# Mutating a nanobody against a bacterial CRISPR-associated protein

The target was a bacterial CRISPR-associated protein.

Target sequence: MSTYEIKLVSDNILKISFAAPAQNDQIVKDVNNQLKQMIENGELLGGELLKVNGPASLPVAMVIAHHVGHLYQAIACFDPKLAKYVVSIAHGDKYSIGDLIS

Starting nanobody (numbered sequentially): QVQLVESGGGLVQAGGSLRLSCAASGFTISTYHGYWYRQAPGKEREWVAAINKDSSNTRYADSVKGRFTISRDNAKNTVYLQMNSLKPEDTAVYYCNVKRFYSSGGTISYWGQGTQVTVSA

The predicted pose of the binder on its target:
Amino acid sequence: MSTYEIKLVSDNILKISFAAPAQNDQIVKDVNNQLKQMIENGELLGGELLKVNGPASLPVAMVIAHHVGHLYQAIACFDPKLAKYVVSIAHGDKYSIGDLIS
Amino acid sequence: QVQLVESGGGLVQAGGSLRLSCAASGFTISTYHGYWYRQAPGKEREWVAAINKDSSNTRYADSVKGRFTISRDNAKNTVYLQMNSLKPEDTAVYYCNVKRFYSSGGTISYWGQGTQVTVSA
């Protein structure tokens, strides 16, 4: 059974959430396998920006960044306190790390 | 020998159109996702468009959406970029890129040498 849910909503929002209870060692293996499949089948294709929204431990966040960090020009993570996405990875001229995106 | 070669660039007036081609040799692109990037002088390379291996999914940068169309013909081993309503801001070297992602985690990526597109006012 899946220990973590990963779903692309809209063109560019990666929604992530808990599923079956597990420890992080199992969760990161599951995340790694799911992301590899989504990228290989072209569901995650790349683009200007990927927004990531949902709970993640540090190990999970690093696995996500490993897979998508060079596929998109920028990655932004949702901060509930700011109610905005914070750019955490940027490769081009359009976005800078720390930018706030709705 | 593995190679991607872009063609179709040139000088065009604003409002005009160009069609870029990216022909692969030495390998088959049917298992690769296709991409176009561009780089203007003094700027970093920017992503322009993407198409997945079976053409069922396409994506475009906001600056080109509605004007550019990425396509592919796997039988001809070629990726295309149709550029309409060209603006001086579209002036750049355009690079073709193809990427293959394996379920096991491997990635193979190839780049062309680029083709110049110049849009005069």

All structures and outcomes below were predicted by computation, and none was measured in an experiment.

## Mutant 1

The nanobody's Tyr102, a CDR3 residue with no stable target contact, was mutated to Phe. Predicted affinity increased, and this became the best design so far. Phe102 only grazed target Glu40, so the contacts did not explain why removing the hydroxyl helped.

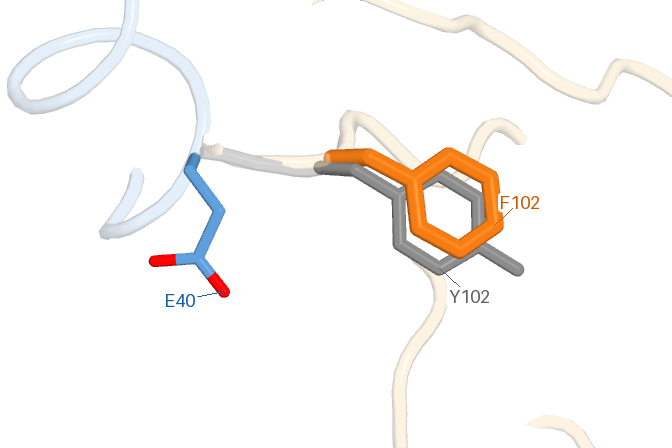
Tyr102 to Phe beside target Glu40, with the old side chain in gray, the new one in orange and the target in blue. Here and below, any dashes link polar atoms that lie close in one sampled model; the description keeps to bonds found in a majority of the models.

## Mutant 2

With Phe102 in place, the binder received Ala50 to Arg, Ile51 to Val, Phe101 to Leu and Gly105 to Asn. In CDR2, Ala50 had rested against target Leu45, which Ile51 brushed. In CDR3, Phe101 had covered the target's helical residues Ile39, Glu40 and Leu71, while Gly105 grazed Lys36.

The calculation strongly disfavored this mutant and gave no reliable complex. Arginine may have been too bulky beside Leu45, though any of the four could have contributed.

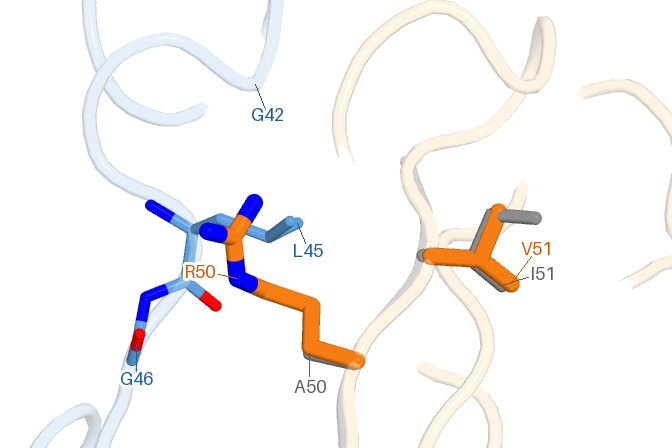
Ala50 to Arg and Ile51 to Val, overlaid on the earlier pose, with target Gly42, Leu45 and Gly46.

## Mutant 3

This mutant combined Tyr35 to His in CDR1 with Asn57 to Asp and Phe101 to Tyr. Tyr35 and Asn57 had hydrogen-bonded to the backbone of a target loop, at Leu45 and Gly42 respectively, while Phe101 lay on the helical patch.

Predicted affinity decreased sharply, and the nanobody could not be placed with confidence. Histidine's shorter reach and aspartate's lack of a side-chain donor may have broken those bonds.

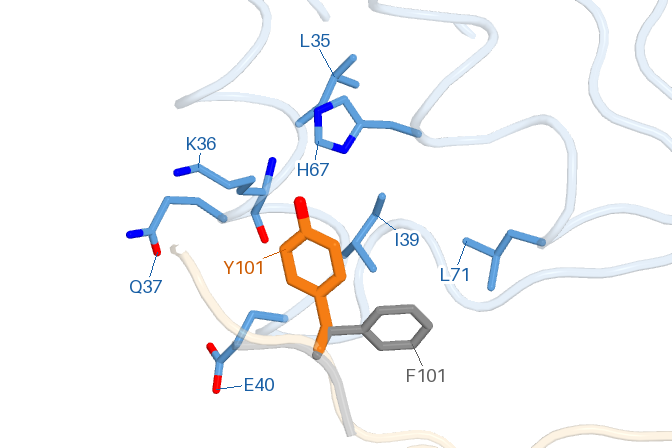
Phe101 to Tyr, overlaid on the earlier pose, with target Ile39, Glu40, His67 and Leu71.

## Mutant 4

The only mutation was His33 to Asn in CDR1. The histidine had hydrogen-bonded to the backbone of target Ile39 and Glu40 and leaned on Leu45.

The mutant was predicted to bind much more weakly. Asn33 still touched Leu45 but made neither hydrogen bond. Binder Lys53 also lost its salt bridge to target Glu40, and binder Ala61 its contact with target Glu48. The imidazole probably supplied a geometry that asparagine could not, helping to seat the surrounding interface.

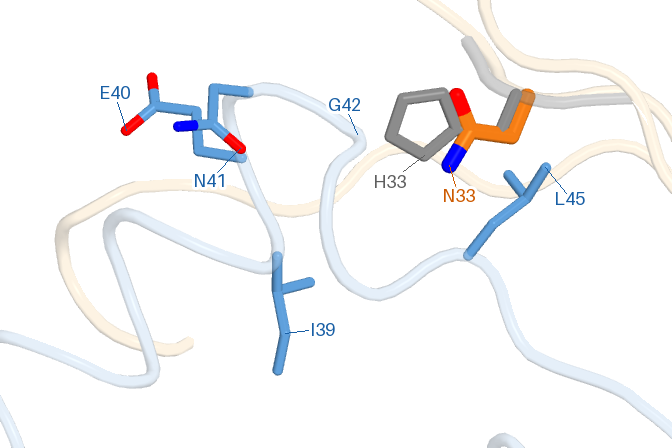
His33 to Asn with target Ile39, Glu40 and Leu45.

## Mutant 5

His33 to Gly came with Asn57 to Arg, Arg59 to Thr and Gly105 to Leu. His33 and Asn57 had held the target backbone, Arg59 had lain against target Asp11, and Gly105 had skimmed Lys36.

The set was predicted to be highly deleterious, leaving the binding mode uncertain. Losing the histidine was a plausible cause, given mutant 4.

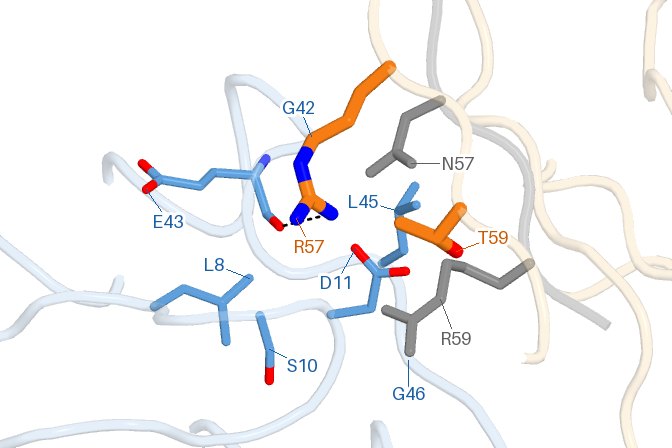
Asn57 to Arg and Arg59 to Thr with target Asp11, Gly42 and Leu45.

## Mutant 6

The mutations were Ala50 to Ile, Ile51 to Met, Phe101 to Leu and Phe102 to Met. The first two sites had bordered target Leu45, Phe101 had covered the helical patch, and Phe102 had grazed Glu40.

This was expected to be a far weaker binder, and no dependable structure emerged. All four replacements were hydrophobic, which suggested that size and shape mattered too.

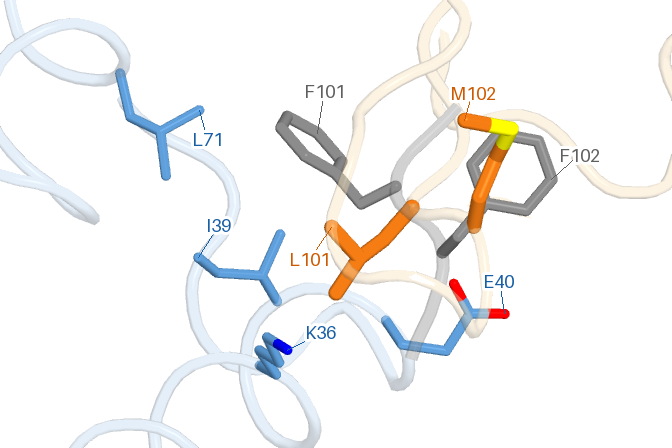
Phe101 to Leu and Phe102 to Met with target Ile39, Glu40 and Leu71.

## Mutant 7

Ala50 to Arg and Phe101 to Tyr were joined by Ser103 to Ala and Ser104 to Asp. Ala50 had touched target Leu45 and Phe101 the helical patch, while both serines bonded to target Lys36 through their backbones.

Predicted affinity fell steeply, with no trustworthy pose. Crowding at position 50 or an added hydroxyl on the hydrophobic patch could have been responsible, but neither was tested alone.

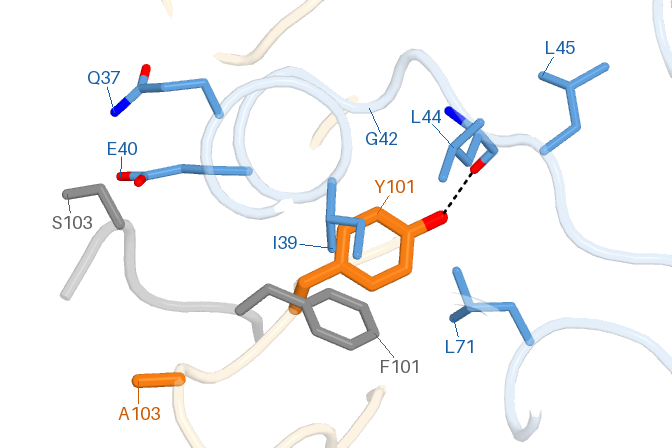
Phe101 to Tyr and Ser103 to Ala with target Gln37, Ile39, Glu40 and Leu71.

## Mutant 8

The binder received Ala50 to Gly, Ile51 to Glu and Ser103 to Arg. Ala50 and, more lightly, Ile51 had touched target Leu45, and the Ser103 backbone had bonded to target Lys36.

The mutant was predicted to bind more tightly, and all three mutations were carried forward. Arg103 kept the backbone bond and lay against target Gln37 and Glu40, bringing a positive charge near an acidic residue. Gly50 and Glu51 only brushed Leu45. Binder Trp47 gained contact with target Gly46, and binder Arg59 met Leu45 as binder Asn52 left it. Either the arginine's reach or the room freed by glycine could have explained the gain.

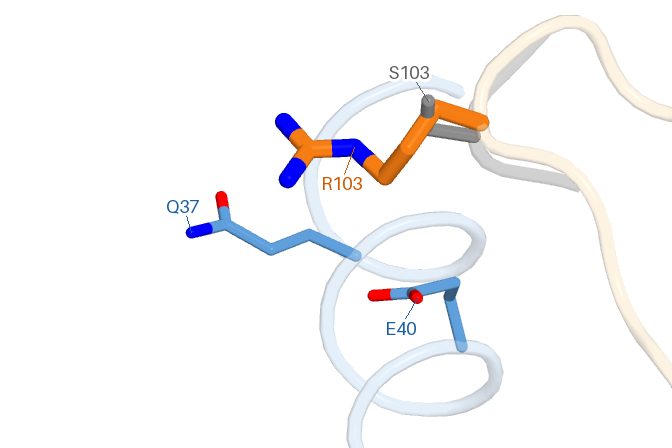
Ser103 to Arg with target Gln37 and Glu40.

## Mutant 9

Thr58 to Ile changed a CDR2 residue that had only skimmed target Leu45. It was predicted to be neutral and was not kept. Ile58 remained just as peripheral, which probably explained the result, although binder Asn57 gained a hydrogen bond to the backbone of target Glu43.

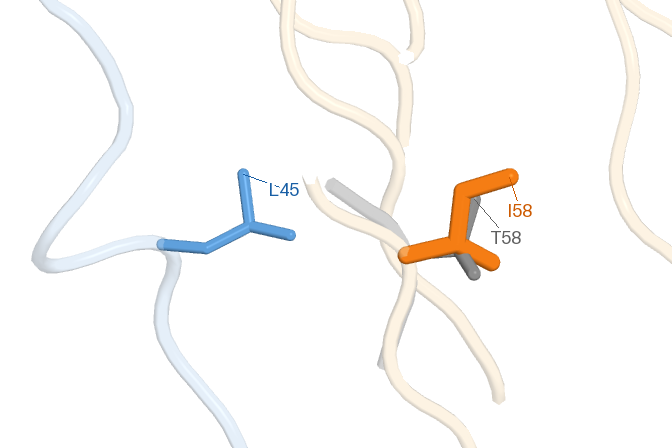
Thr58 to Ile with target Leu45.

## Mutant 10

Thr58 to Ile was combined with Lys99 to His, Thr107 to Ser and Ser109 to Glu. Thr58 had grazed target Leu45, and the three CDR3 residues had no persistent target contact.

The calculation favored this mutant, making it the best design so far. The four sites gained no contacts, but binder Arg103 now hydrogen-bonded to target Gln37. Since Ile58 alone had been neutral, the CDR3 mutations may have helped indirectly by adjusting the loop.

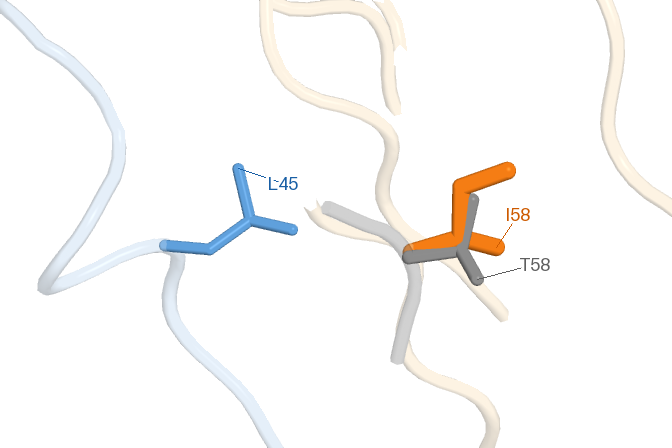
Thr58 to Ile beside target Leu45.

## Mutant 11

This mutant carried Tyr35 to Glu, Asn52 to Asp and Phe102 to Ile. Tyr35 and Asn52 had bonded to the target backbone at Leu45 and Asn41 respectively, and Phe102 had brushed Glu40.

It was predicted to bind far more weakly, and its placement was unresolved. The new carboxylates probably made poor substitutes for neutral hydrogen-bonding groups near an already acidic stretch of the target.

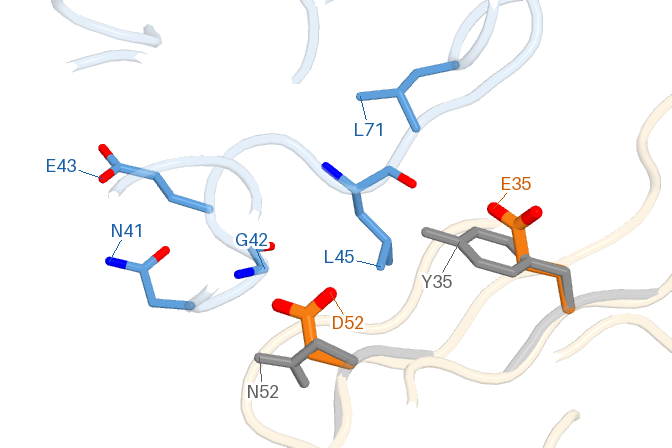
Asn52 to Asp and Tyr35 to Glu, overlaid on the earlier pose, with target Asn41, Glu43 and Leu45.

## Mutant 12

Gly50 to Ser added a small side chain where the binder had lightly touched target Leu45. Predicted affinity decreased.

Ser50 and binder Asn52 now pressed on Leu45, while binder Arg59 lost that contact, and binder Trp47 shifted from target Gly46 to Glu48. This largely reversed the rearrangement in mutant 8, suggesting that glycine let its neighbors fit the target loop better.

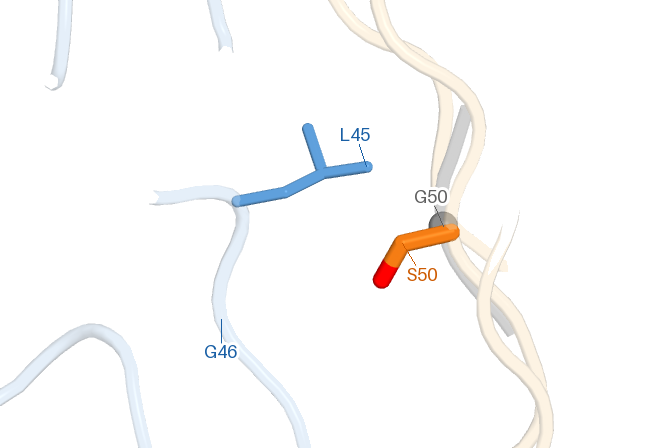
Gly50 to Ser with target Leu45 and Gly46.

## Mutant 13

His33 to Asn accompanied Phe102 to Leu, Arg103 to Glu and Ser104 to Thr. On the target, His33 had held the Ile39 and Glu40 backbone, Phe102 had grazed Glu40, and Ser104 had bonded to Lys36. Arg103 had bonded to Gln37 and formed a salt bridge with Glu40.

The calculation heavily disfavored the set and found no convincing complex. Asn33 had already been costly alone, and Glu103 probably added repulsion from Glu40.

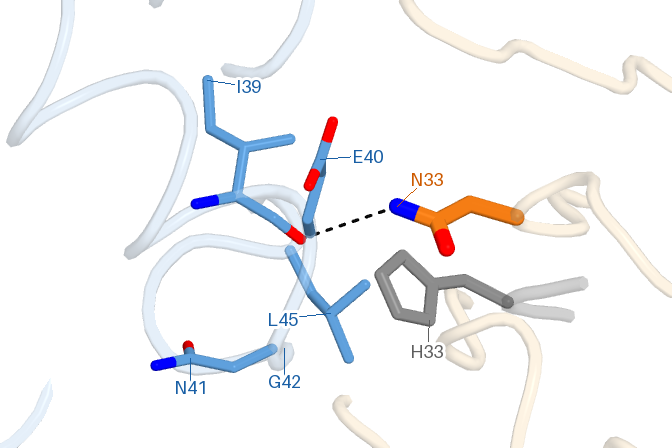
His33 to Asn with target Ile39, Glu40 and Leu45.

## Mutant 14

The mutations were Phe102 to Leu, Arg103 to Ser, Ser104 to Thr and Glu109 to Ser. The first three residues had lined the target helix bearing Lys36, Gln37 and Glu40, whereas Glu109 had no lasting contact.

Predicted affinity dropped greatly, and no pose was reliable. Losing the arginine's contacts probably contributed, but earlier designs had docked with Ser103, so this seemed only part of the explanation.

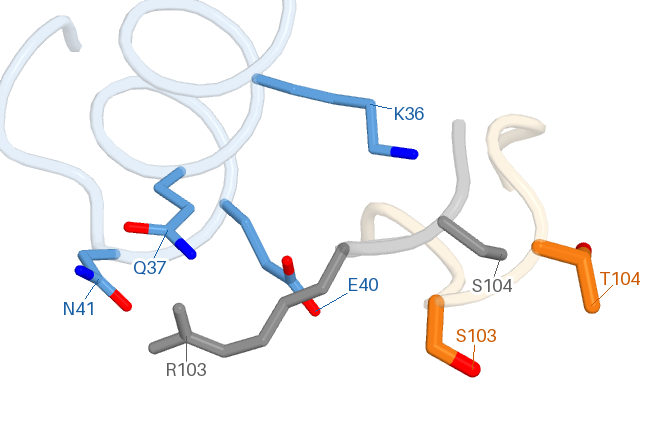
Arg103 to Ser and Ser104 to Thr with target Lys36, Gln37 and Glu40.

## Mutant 15

Tyr35 to Val came with Gly50 to Phe and Gly105 to Pro. Tyr35 had both bonded to and rested on target Leu45, and the glycines had skimmed Leu45 and Lys36 respectively.

The mutant was expected to be a much weaker binder and had no well-defined pose. Valine could not replace the tyrosine hydroxyl, Phe50 probably crowded Leu45, and proline may have distorted CDR3.

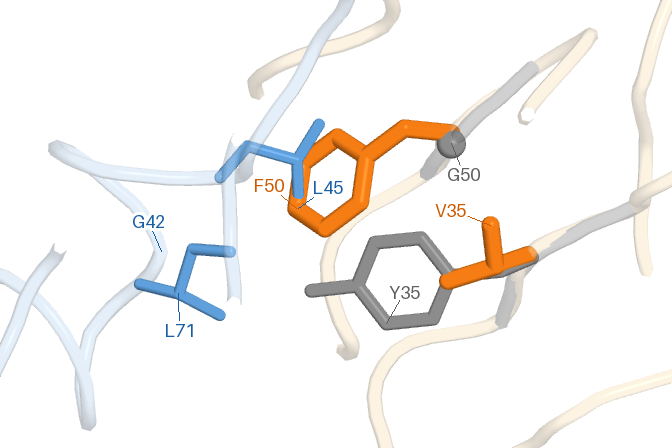
Gly50 to Phe and Tyr35 to Val, overlaid on the earlier pose, with target Gly42, Leu45 and Leu71.

## Mutant 16

Phe101 to Ser changed the binder residue lying across target Ile39, Glu40 and Leu71. This single mutation was predicted to be severely deleterious, and the complex could no longer be modelled confidently. The ring probably acted as a hydrophobic anchor that a small polar side chain could not replace.

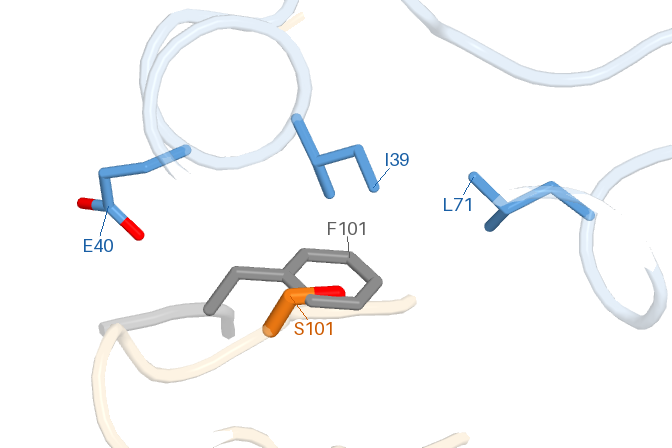
Phe101 to Ser with target Ile39, Glu40 and Leu71.

## Mutant 17

The binder received His33 to Lys, Asn52 to Asp and Phe101 to Tyr. His33 and Asn52 had bonded to the target backbone from Ile39 to Asn41, beside the patch under Phe101.

Much weaker binding was predicted, with no clear docking arrangement. Flexible lysine probably failed to reproduce the histidine's bonds, though the three effects could not be separated.

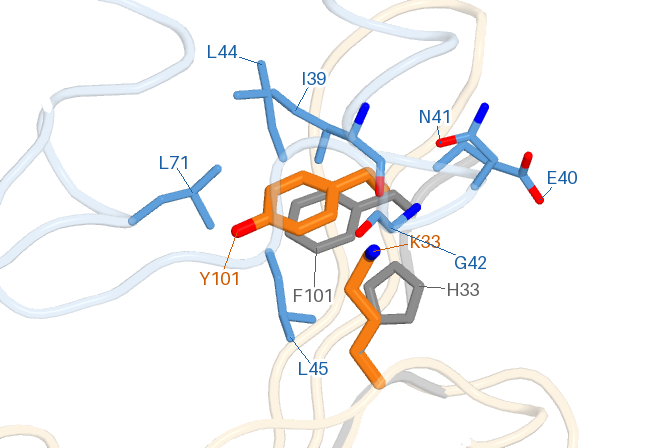
Phe101 to Tyr and His33 to Lys, overlaid on the earlier pose, with target Ile39, Glu40, Leu45 and Leu71.

## Mutant 18

This mutant combined Tyr35 to Ala, Lys53 to Thr and Phe101 to Pro. Tyr35 had held target Leu45, Lys53 had paired with target Glu40, and Phe101 had covered the helical patch.

Predicted affinity decreased drastically, and the new contacts could not be assigned. Removing two aromatic rings and a salt bridge probably left too little interface.

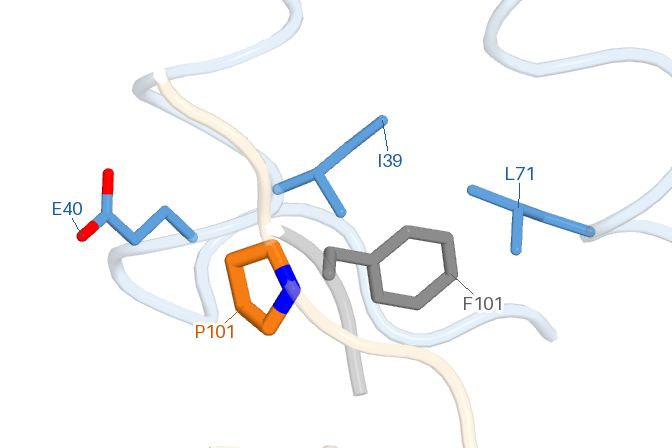
Phe101 to Pro with target Ile39, Glu40 and Leu71.

## Mutant 19

Gly50 to Asp was joined by Arg59 to Val and Arg103 to Ser. Gly50 had bordered target Leu45, and the arginines had formed salt bridges with target Asp11 and Glu40 respectively.

The calculation strongly disfavored the mutant and settled on no credible pose. Likely reasons were the loss of both charge pairs and a carboxylate placed beside leucine.

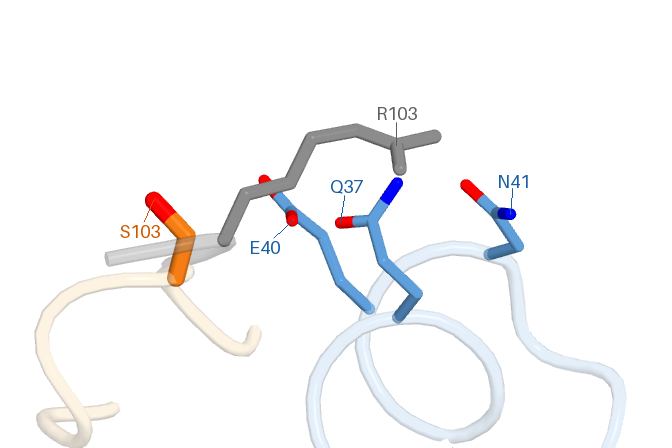
Arg103 to Ser with target Gln37, Glu40 and Asn41.

## The overall best design

Mutant 10 was the overall best, with a confidently modelled interface and far higher predicted affinity than the start. It carried Ala50 to Gly, Ile51 to Glu, Thr58 to Ile, Lys99 to His, Tyr102 to Phe, Ser103 to Arg, Thr107 to Ser and Ser109 to Glu.

Final sequence: QVQLVESGGGLVQAGGSLRLSCAASGFTISTYHGYWYRQAPGKEREWVAGENKDSSNIRYADSVKGRFTISRDNAKNTVYLQMNSLKPEDTAVYYCNVHRFFRSGGSIEYWGQGTQVTVSA

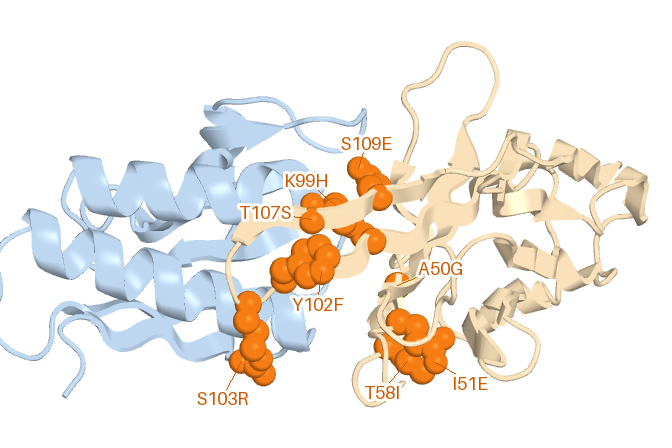
The final complex, with the target in pale blue, the binder in pale orange and the mutated side chains as orange spheres.

## What this target wanted from a binder

The predictions most clearly favored three binder residues, each tested by a single mutation: His33 to hydrogen-bond with the target backbone at Ile39 and Glu40, Phe101 to cover Ile39 and Leu71 with a hydrophobic ring, and Gly50 to leave room beside Leu45. Phe was also preferred to Tyr at binder position 102, for no evident reason.

Less certainly, since the evidence came from combined mutations, they favored neutral hydrogen-bonding side chains (binder Tyr35, Asn52 and Asn57) along the target backbone from Asn41 to Leu45. The same held for positive residues opposite the target's acids, with Lys53 and Arg103 facing Glu40 and Arg59 facing Asp11.

The predictions argued against adding bulk at binder position 50, giving up the rings at 33, 35 or 101, and placing acidic side chains against the target's Glu40 to Leu45 stretch.